The target was a DUF6950 domain-containing protein from Rhodobacterales. Its binding site combined a helix near the N-terminus, the loop that followed it and a neighbouring stretch of strands, with hydrophobic side chains lying between several arginines.

Target sequence: MVSLRAFTARTALEPFAFGRSDCALWCADAVQACVGFDPAADFRGTYSDWQGCRALVMRAGGLLNLIAPRMIDPRLRPLGRDGVAVLRAEARTLCGVILDGDALVKTDTGLRRIEAPQIVAGWSW

The starting design was a helical minibinder of 92 residues: SEEVDDEYEEFGFRWIELQALWQKLERGPASPEAIAELRRVHRKMRRVYAEFVRAAERFGDDSPVTRRKIEYMRRQLERYAERIRRLAEEQA

Modelled complex:
């Protein structure tokens, strides 16, 4: 089992790729590495571009509805200072890793830090 | 090897630190102190990169995973060397 802080440092430089490592899948990778289950197991790799990603999210009824039903494991706790979350920023809904209350979001232009993010739903362990 | 993994993790920490500093400058005017701090963190990243390469050579680690990590680190070092240079020129 690895700490969330170590996970983020070890994976920060890996390139963004829809369906392999995007904002949602990077958070799923964190859960897999730190907790031991993959909340994205049934959709990882089922899309490969923005249009496919958007279609998946729209079919679920939004990002929250895609992610939250899959965040089921007895090791999960309510979000504290460190964890993963569905959040709102810049009029968008995103997935991010939460460290010391701030979000890191994997985007196609780099890792974006969001201070004091608006949390829609969040999980720690 | 653990030594190779430790250096990659350290590079990641420094890169996250650099990203945070860079992002603050995008939202406000760049001071000479802020640019100096960017340069300092970038230099630390170059040192860690060099230690990673030395450790990989010492342990004979030429795996595809290690080659990808070298490429990821080199790409970010080059990218931010150019970004910092341009930012410093804009301030001058």
């Amino acid at each position: 089992m690895v700490s969330l802080r170590a996970f983020t440092a070890r994976t920060a430089l890996e390139p963004f790729a829809f369906g392999r490592s995007d904002c949602a899948l990077w958070c799923a990778d964190a859960v897999q590495a730190c907790v031991g289950f993959d909340p994205a197991a049934d959709f990882r790799g089922t899309y490969s571009d923005w249009q496919g990603c958007r279609a998946l999210v729209m079919r679920a009824g939004g990002l929250l509805n895609l992610i939250a039903p899959r965040m089921i494991d007895p090791r999960l706790r309510p979000l504290g200072r460190d964890g993963v979350a569905v959040l709102r920023a810049e009029a968008r809904t995103l997935c991010g890793v939460i460290l010391d209350g701030d979000a890191l979001v994997k985007t196609d232009t780099g890792l974006r830090r969001i201070e004091a993010p608006q949390i829609v739903a969040g999980w720690s362990w | 090897s653990e030594e190779v993994d430790d250096e990659y993790e350290e590079f990641g920490f420094r890169w996250i630190e650099l990203q945070a500093l860079w992002q603050k400058l995008e939202r406000g005017p760049a001071s000479p102190e802020a640019i100096a701090e960017l340069r300092r963190v970038h230099r630390k990243m170059r040192r860690v990169y060099a230690e990673f390469v030395r450790a990989a050579e010492r342990f004979g680690d030429d795996s595809p995973v290690t080659r990808r990590k070298i490429e990821y680190m080199r790409r970010q070092l080059e990218r931010y060397a150019e970004r910092i240079r341009r930012l410093a020129e804009e301030q001058a």

Binder helix 1 lay against the target helix, from R5 to A12, and reached target strand residues L104 and L111 to R113. Binder helix 3 met the target loop at L13, E14 and P15. Each mutant was made from the best design so far, called the parent, and compared with it. All structures and binding outcomes here were computed, and none was measured.

## Mutant 1: E26->D

The replacement E26->D, in binder helix 1, was predicted to be harmless, and the parent was kept. E26 had formed a salt bridge with target R112, whereas aspartate, one methylene shorter, made no lasting contact. Binder Q23 and R27 also drew away from R112, while I16 gained contact with target L111. The bridge appeared dispensable, or its loss was offset by those shifts.

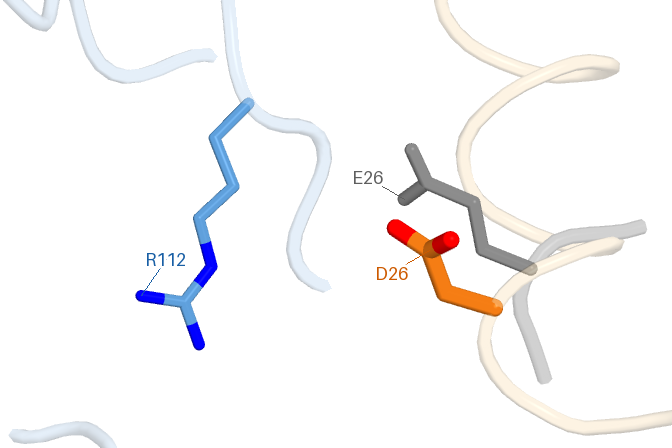
E26->D beside target R112, with the old side chain in gray, the new one in orange and the target in blue. Here and below, any dashes link polar atoms that lie close in one sampled model; the text counts only contacts that most of the models share.

## Mutant 2: E9->F and F13->I

Made together in helix 1, E9->F and F13->I ranked far worse and were dropped. E9 had rested against target A6 and R10, pairing its charge with the arginine, and F13 had covered target R5 and A9. The mutant could not be placed reliably on the target. Loss of the charge pair was a plausible cause, but the replacements could not be judged separately.

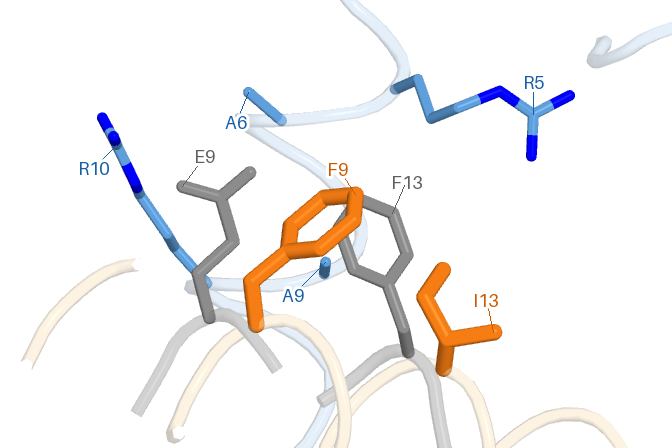
E9->F and F13->I with target R5, A6, A9 and R10.

## Mutant 3: Q76->K

With Q76->K in helix 3, predicted affinity was higher, and this mutant became the parent. Glutamine had simply leaned on target L13. Lysine kept that contact and added a hydrogen bond to the L13 backbone, although binder W15 lost touch with target L111. Its long chain probably let it lie along the leucine while offering an amino group to a backbone carbonyl.

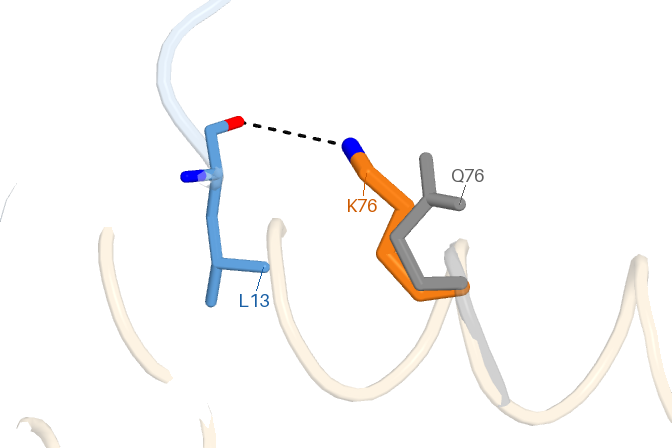
Q76->K next to target L13.

## Mutant 4: Q19->H

Q19->H, in helix 1, was predicted to weaken binding greatly and was not kept. Q19 had hydrogen-bonded to the backbone of target L111, and histidine preserved that bond while also touching target G110. Elsewhere, binder Y8 and F11 came off target L13, and W15 off target A12. New contacts from binder E17 and A20 to target R113, and from F52 to target L13, did not compensate. The stiffer ring may have shifted how the helix sat.

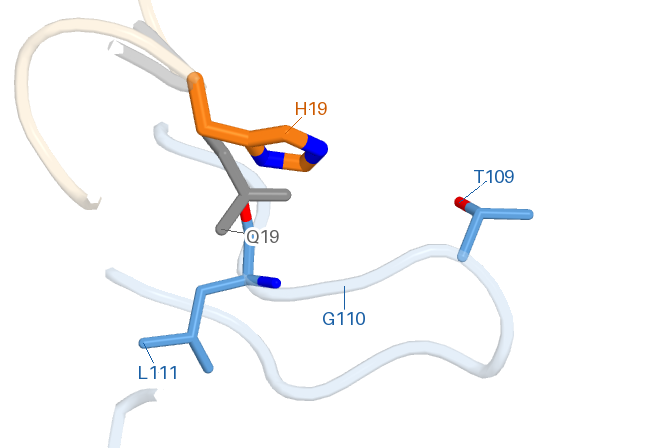
Q19->H with target T109, G110 and L111.

## Mutant 5: Q23->L and Y72->I

Combining Q23->L in helix 1 with Y72->I in helix 3 had a strongly negative predicted effect, so the parent stayed. Q23 had lain against target R112 and R113 and hydrogen-bonded to the R113 backbone, while Y72 had spanned target L13, E14 and P15. No dependable arrangement emerged for the mutant. A leucine side chain cannot form hydrogen bonds, which may have mattered, though neither replacement was isolated.

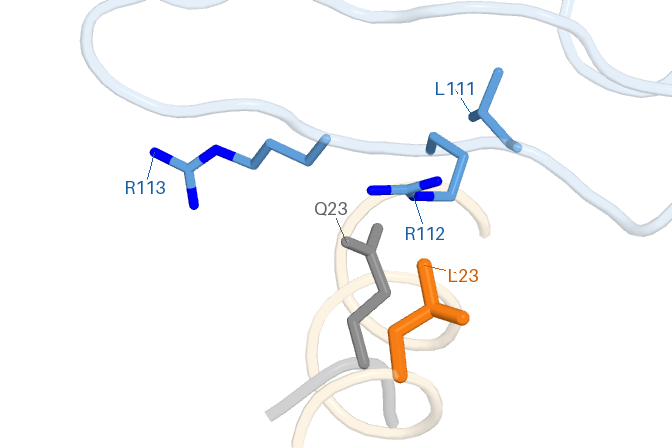
Q23->L with target L111, R112 and R113.

## Mutant 6: Q23->E

On its own, Q23->E gave much lower predicted affinity and was discarded. Glutamate still bonded to the backbone of target R113, but no longer nestled against R112 and R113. Also lost were the binder's E26 salt bridge to target R112, its E9 contact with target A6 and its K76 hydrogen bond to target L13. An acid might seem suited to two arginines, yet this position apparently preferred a neutral amide, which can donate hydrogen bonds as well as accept them.

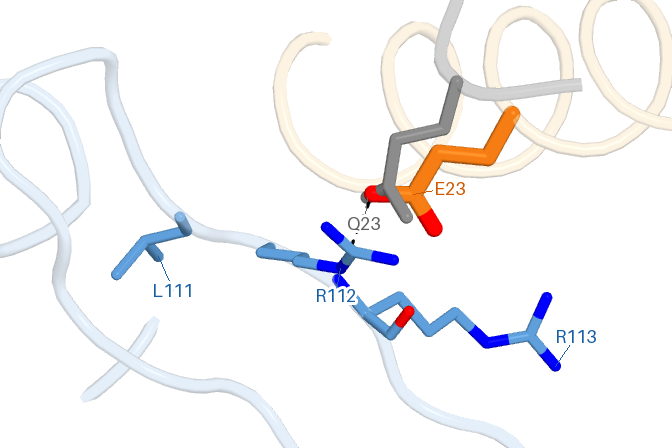
Q23->E beside target L111, R112 and R113.

## Mutant 7: Q23->A and R27->K

The helix 1 pair Q23->A and R27->K ranked far worse than the parent, which remained in place. Alanine gave up all of the glutamine's contacts with target R112 and R113, while neither residue at binder position 27 engaged the target steadily. Binder A20 gained contact with R113, but the K76 hydrogen bond disappeared. The contacts pointed to the shortening of Q23 as the likelier cause.

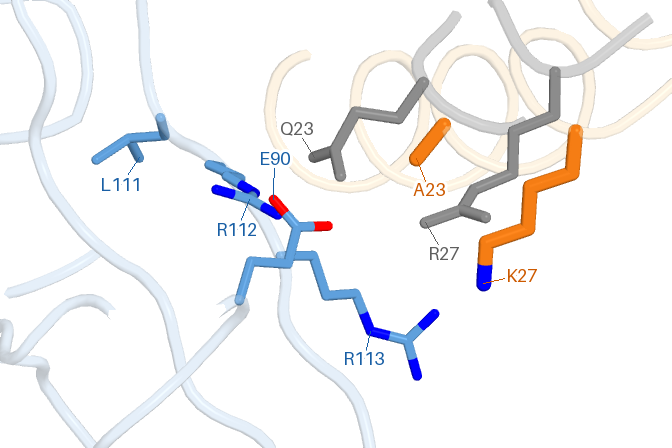
Q23->A and R27->K with target E90, L111, R112 and R113.

## Mutant 8: F11->W and Q19->H

F11->W and Q19->H, both in helix 1, were predicted to be very harmful together and were set aside. In the parent, F11 had touched target L13 and Q19 had bonded to the backbone of target L111. The mutant's position on the target was uncertain. Since Q19->H alone had already ranked far worse, this said little about tryptophan at position 11.

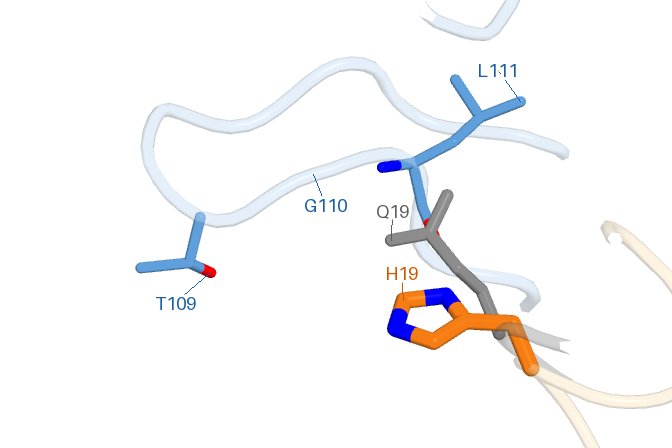
Q19->H near target T109, G110 and L111.

## Mutant 9: Y8->I

Predicted affinity was far lower after Y8->I in helix 1, and the parent was retained. The tyrosine had been one of several binder side chains gathered around target L13. With isoleucine there was no trustworthy model of the complex to inspect, but a shorter, beta-branched side chain may have been unable to reach the leucine as the ring had.

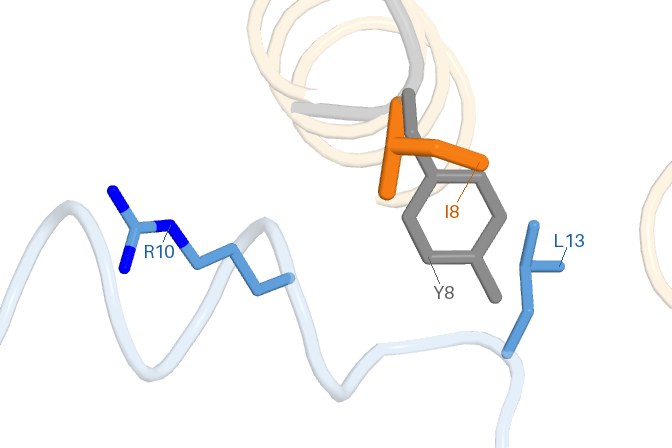
Y8->I with target R10 and L13.

## Mutant 10: Y8->R and K76->G

The mutant carrying Y8->R and K76->G ranked far worse and went no further. Both original residues had contacted target L13. Arginine only grazed target A9, and glycine offered no stable contact. Binder F11, W15 and Q23 also lost contacts, despite gains by E9, E17 and A20. Uncovering L13 from both helices probably hurt, and glycine may also have loosened helix 3.

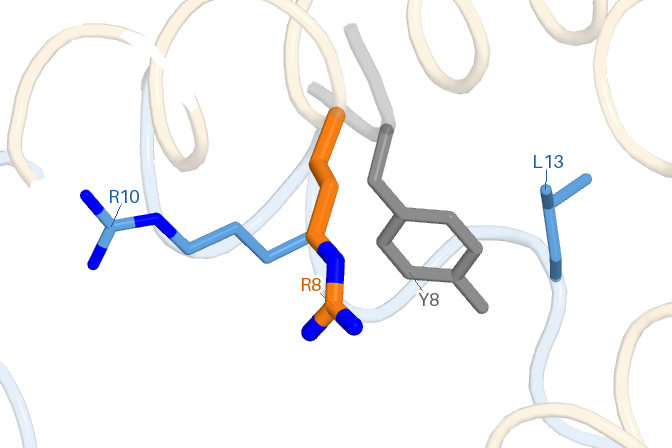
Y8->R beside target R10 and L13.

## Mutant 11: F13->A and Q19->E

For F13->A with Q19->E, the predicted effect was strongly negative, and neither was carried forward. Where phenylalanine had covered target R5 and A9, alanine scarcely reached A9. Glutamate brushed target L111 without the glutamine's backbone hydrogen bond. Binder Q23 bonded to that backbone instead and W15 regained L111, but K76 lost its bond to target L13. Either weakened position could have accounted for the result.

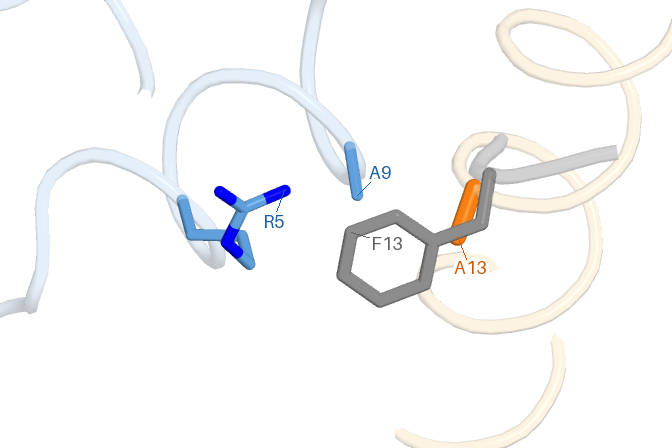
F13->A with target R5 and A9.

## Mutant 12: F11->Y

F11->Y added only a hydroxyl group, yet was predicted to weaken binding sharply, leaving the parent unchanged. Tyrosine did not maintain the phenylalanine's contact with target L13. Binder Y8 also left L13, W15 left target A12, and Q23 lost its bond to target R113, although E9, E17 and F52 found new contacts. The polar hydroxyl probably fitted poorly in this hydrophobic cluster and displaced its neighbours.

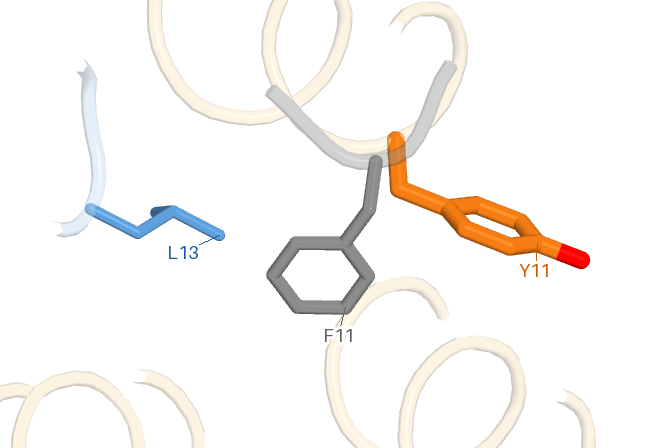
F11->Y next to target L13.

## Mutant 13: E9->P

The replacement E9->P was predicted to be highly harmful and was dropped. It removed the side chain that had touched target A6 and formed a salt bridge with target R10, and no convincing bound arrangement remained. Proline also lacks the backbone NH used in helical hydrogen bonds, so distortion of helix 1 may have compounded the loss of charge.

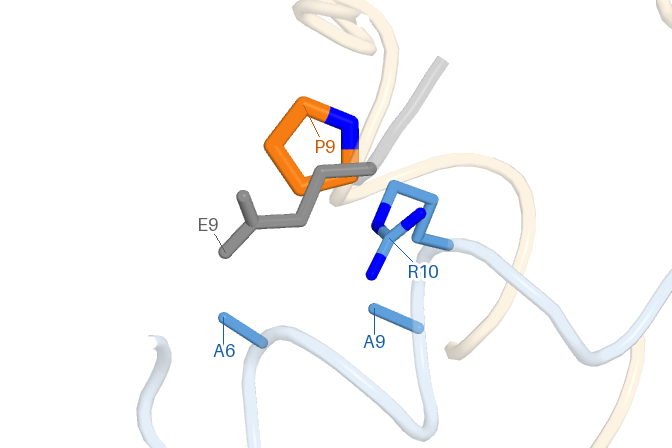
E9->P with target A6, A9 and R10.

## Mutant 14: K76->R

K76->R left predicted affinity about the same, so lysine stayed. Arginine reproduced both the contact with target L13 and the hydrogen bond to its backbone, while binder Y72 slipped off target E14. Either long, positively charged donor seemed to serve at this position.

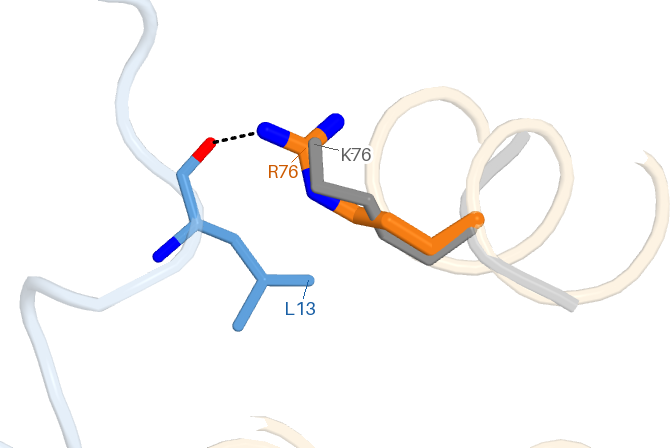
K76->R beside target L13.

## Mutant 15: Q19->E and Y72->F

Together, Q19->E and Y72->F ranked far worse and were not adopted. Q19 had bonded to the backbone of target L111, and Y72 had lain across the target loop from L13 to P15. The mutant's complex was too uncertain to interpret. Q19->E had now appeared in two poorly ranked pairs, which cast suspicion on it without clearing Y72->F.

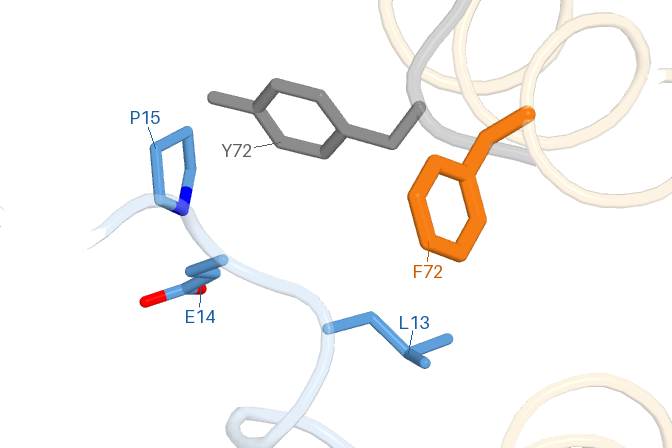
Y72->F with target L13, E14 and P15.

## Mutant 16: E9->V and M73->A

Pairing E9->V in helix 1 with M73->A in helix 3 made predicted affinity much lower, and the parent stood. Valine still touched target A6 and R10 but could not form the salt bridge, and alanine lost the methionine's faint contact with target L13. The binder's K76 hydrogen bond went too. New salt bridges, from binder D5 to target R10 and binder R27 to target E90, were apparently no substitute. The lost charge, the lost methionine bulk or both may have been responsible.

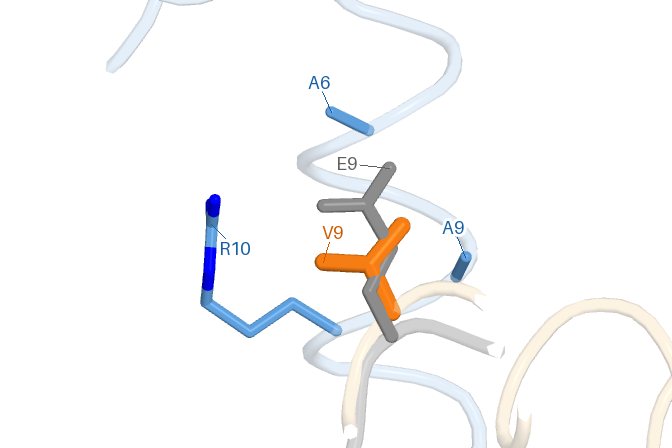
E9->V near target A6, A9 and R10.

## Mutant 17: F13->H and Y72->L

F13->H in helix 1 and Y72->L in helix 3 were together predicted to strengthen binding, and this mutant became the parent. Histidine kept the phenylalanine's contacts with target R5 and A9. Leucine held on to target L13 but gave up E14 and P15, and binder R68 formed a salt bridge with target E14. Binder Q23 no longer rested against target R113, though its backbone hydrogen bond persisted.

The smaller leucine may have given R68 room to reach E14, while histidine preserved a flat ring against the target helix. Neither replacement was tried alone, so the predicted gain belonged to the pair.

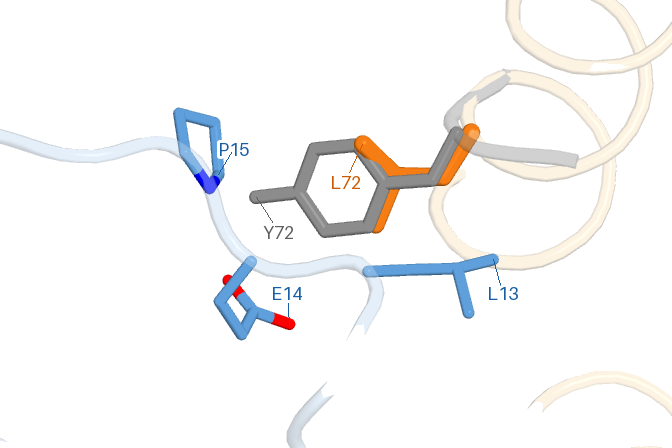
Y72->L with target L13, E14 and P15.

## Mutant 18: R27->K

The predicted effect of R27->K was roughly neutral, and arginine was retained. R27 had sat near the like charge of target R112, whereas lysine had no consistent target contact. Any repulsion relieved was probably minor. Although the parent differed, this supported the inference that Q23->A had driven the outcome of mutant 7.

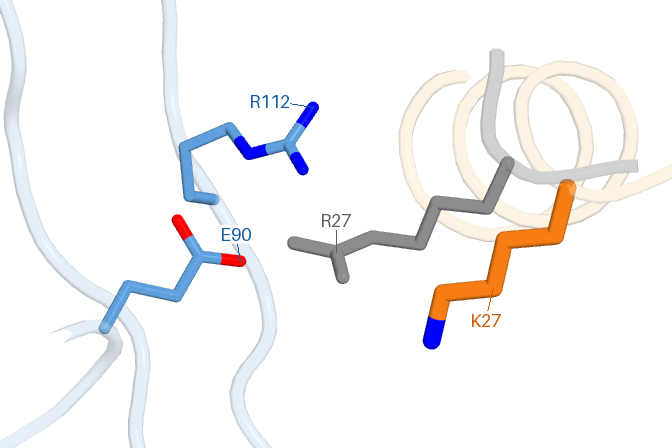
R27->K with target E90 and R112.

## Mutant 19: F11->A and K76->T

With F11->A and K76->T, the design ranked far worse, and both replacements were discarded. In this parent, F11 and K76 both lay against target L13, although the lysine's hydrogen bond was no longer evident. The mutant had no reliable placement on the target. Two shorter side chains probably left L13 poorly covered, but their shares of the effect were unknown.

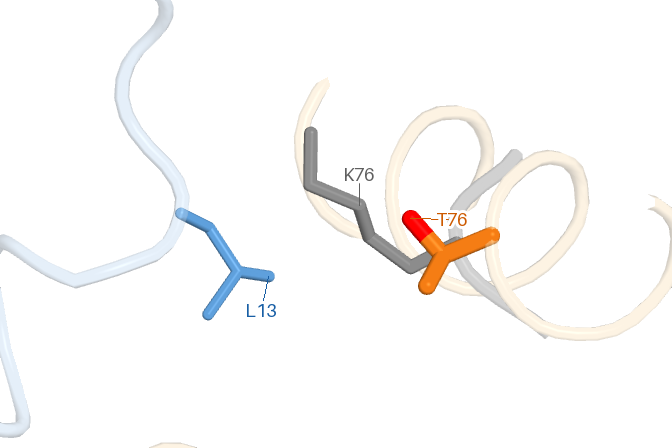
K76->T beside target L13, with the mutant overlaid on the parent's pose.

## The final design

The best design overall was mutant 17, which carried F13->H, Y72->L and the earlier Q76->K. It ranked far better than the starting design, and its interface was predicted with confidence.

Final sequence: SEEVDDEYEEFGHRWIELQALWQKLERGPASPEAIAELRRVHRKMRRVYAEFVRAAERFGDDSPVTRRKIELMRRKLERYAERIRRLAEEQA

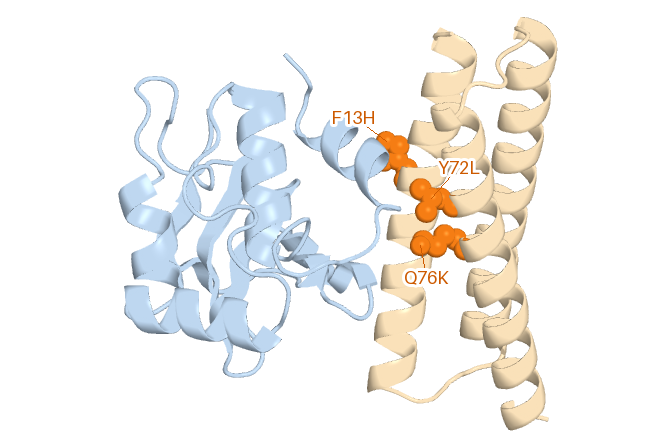
The whole final complex, with the target in pale blue, the binder in pale orange and the side chains that differ from the start as orange spheres.

## What the target wanted from a binder

Above all, the predictions favored a close hydrophobic enclosure of target L13, built from binder Y8, F11 and W15 on helix 1 and L72, M73 and the stalk of K76 on helix 3. Tyrosine at 8 and phenylalanine at 11 were preferred to the alternatives tried. Position 76 suited a long, positive side chain, either lysine or arginine. Leucine at 72 was favored in combination with histidine at 13, in a design where binder R68 paired with target E14.

Along the target helix, the favored designs kept glutamate at binder position 9 opposite target R10, and a ring at 13 over target R5 and A9. Binder I16, which was never varied, sat against target T8, A12 and L104. Along the strand, the predictions favored neutral glutamines at binder positions 19 and 23, hydrogen-bonded to the backbone of target L111 and R113. Binder positions 26 and 27 tolerated replacements that preserved charge.

The predictions argued against isoleucine at binder position 8, proline at 9, an added hydroxyl at 11, histidine at 19 and glutamate at 23. They also disfavored paired replacements that stripped side chains from around target L13. New salt bridges at the margins did not rescue mutants that had lost these central contacts.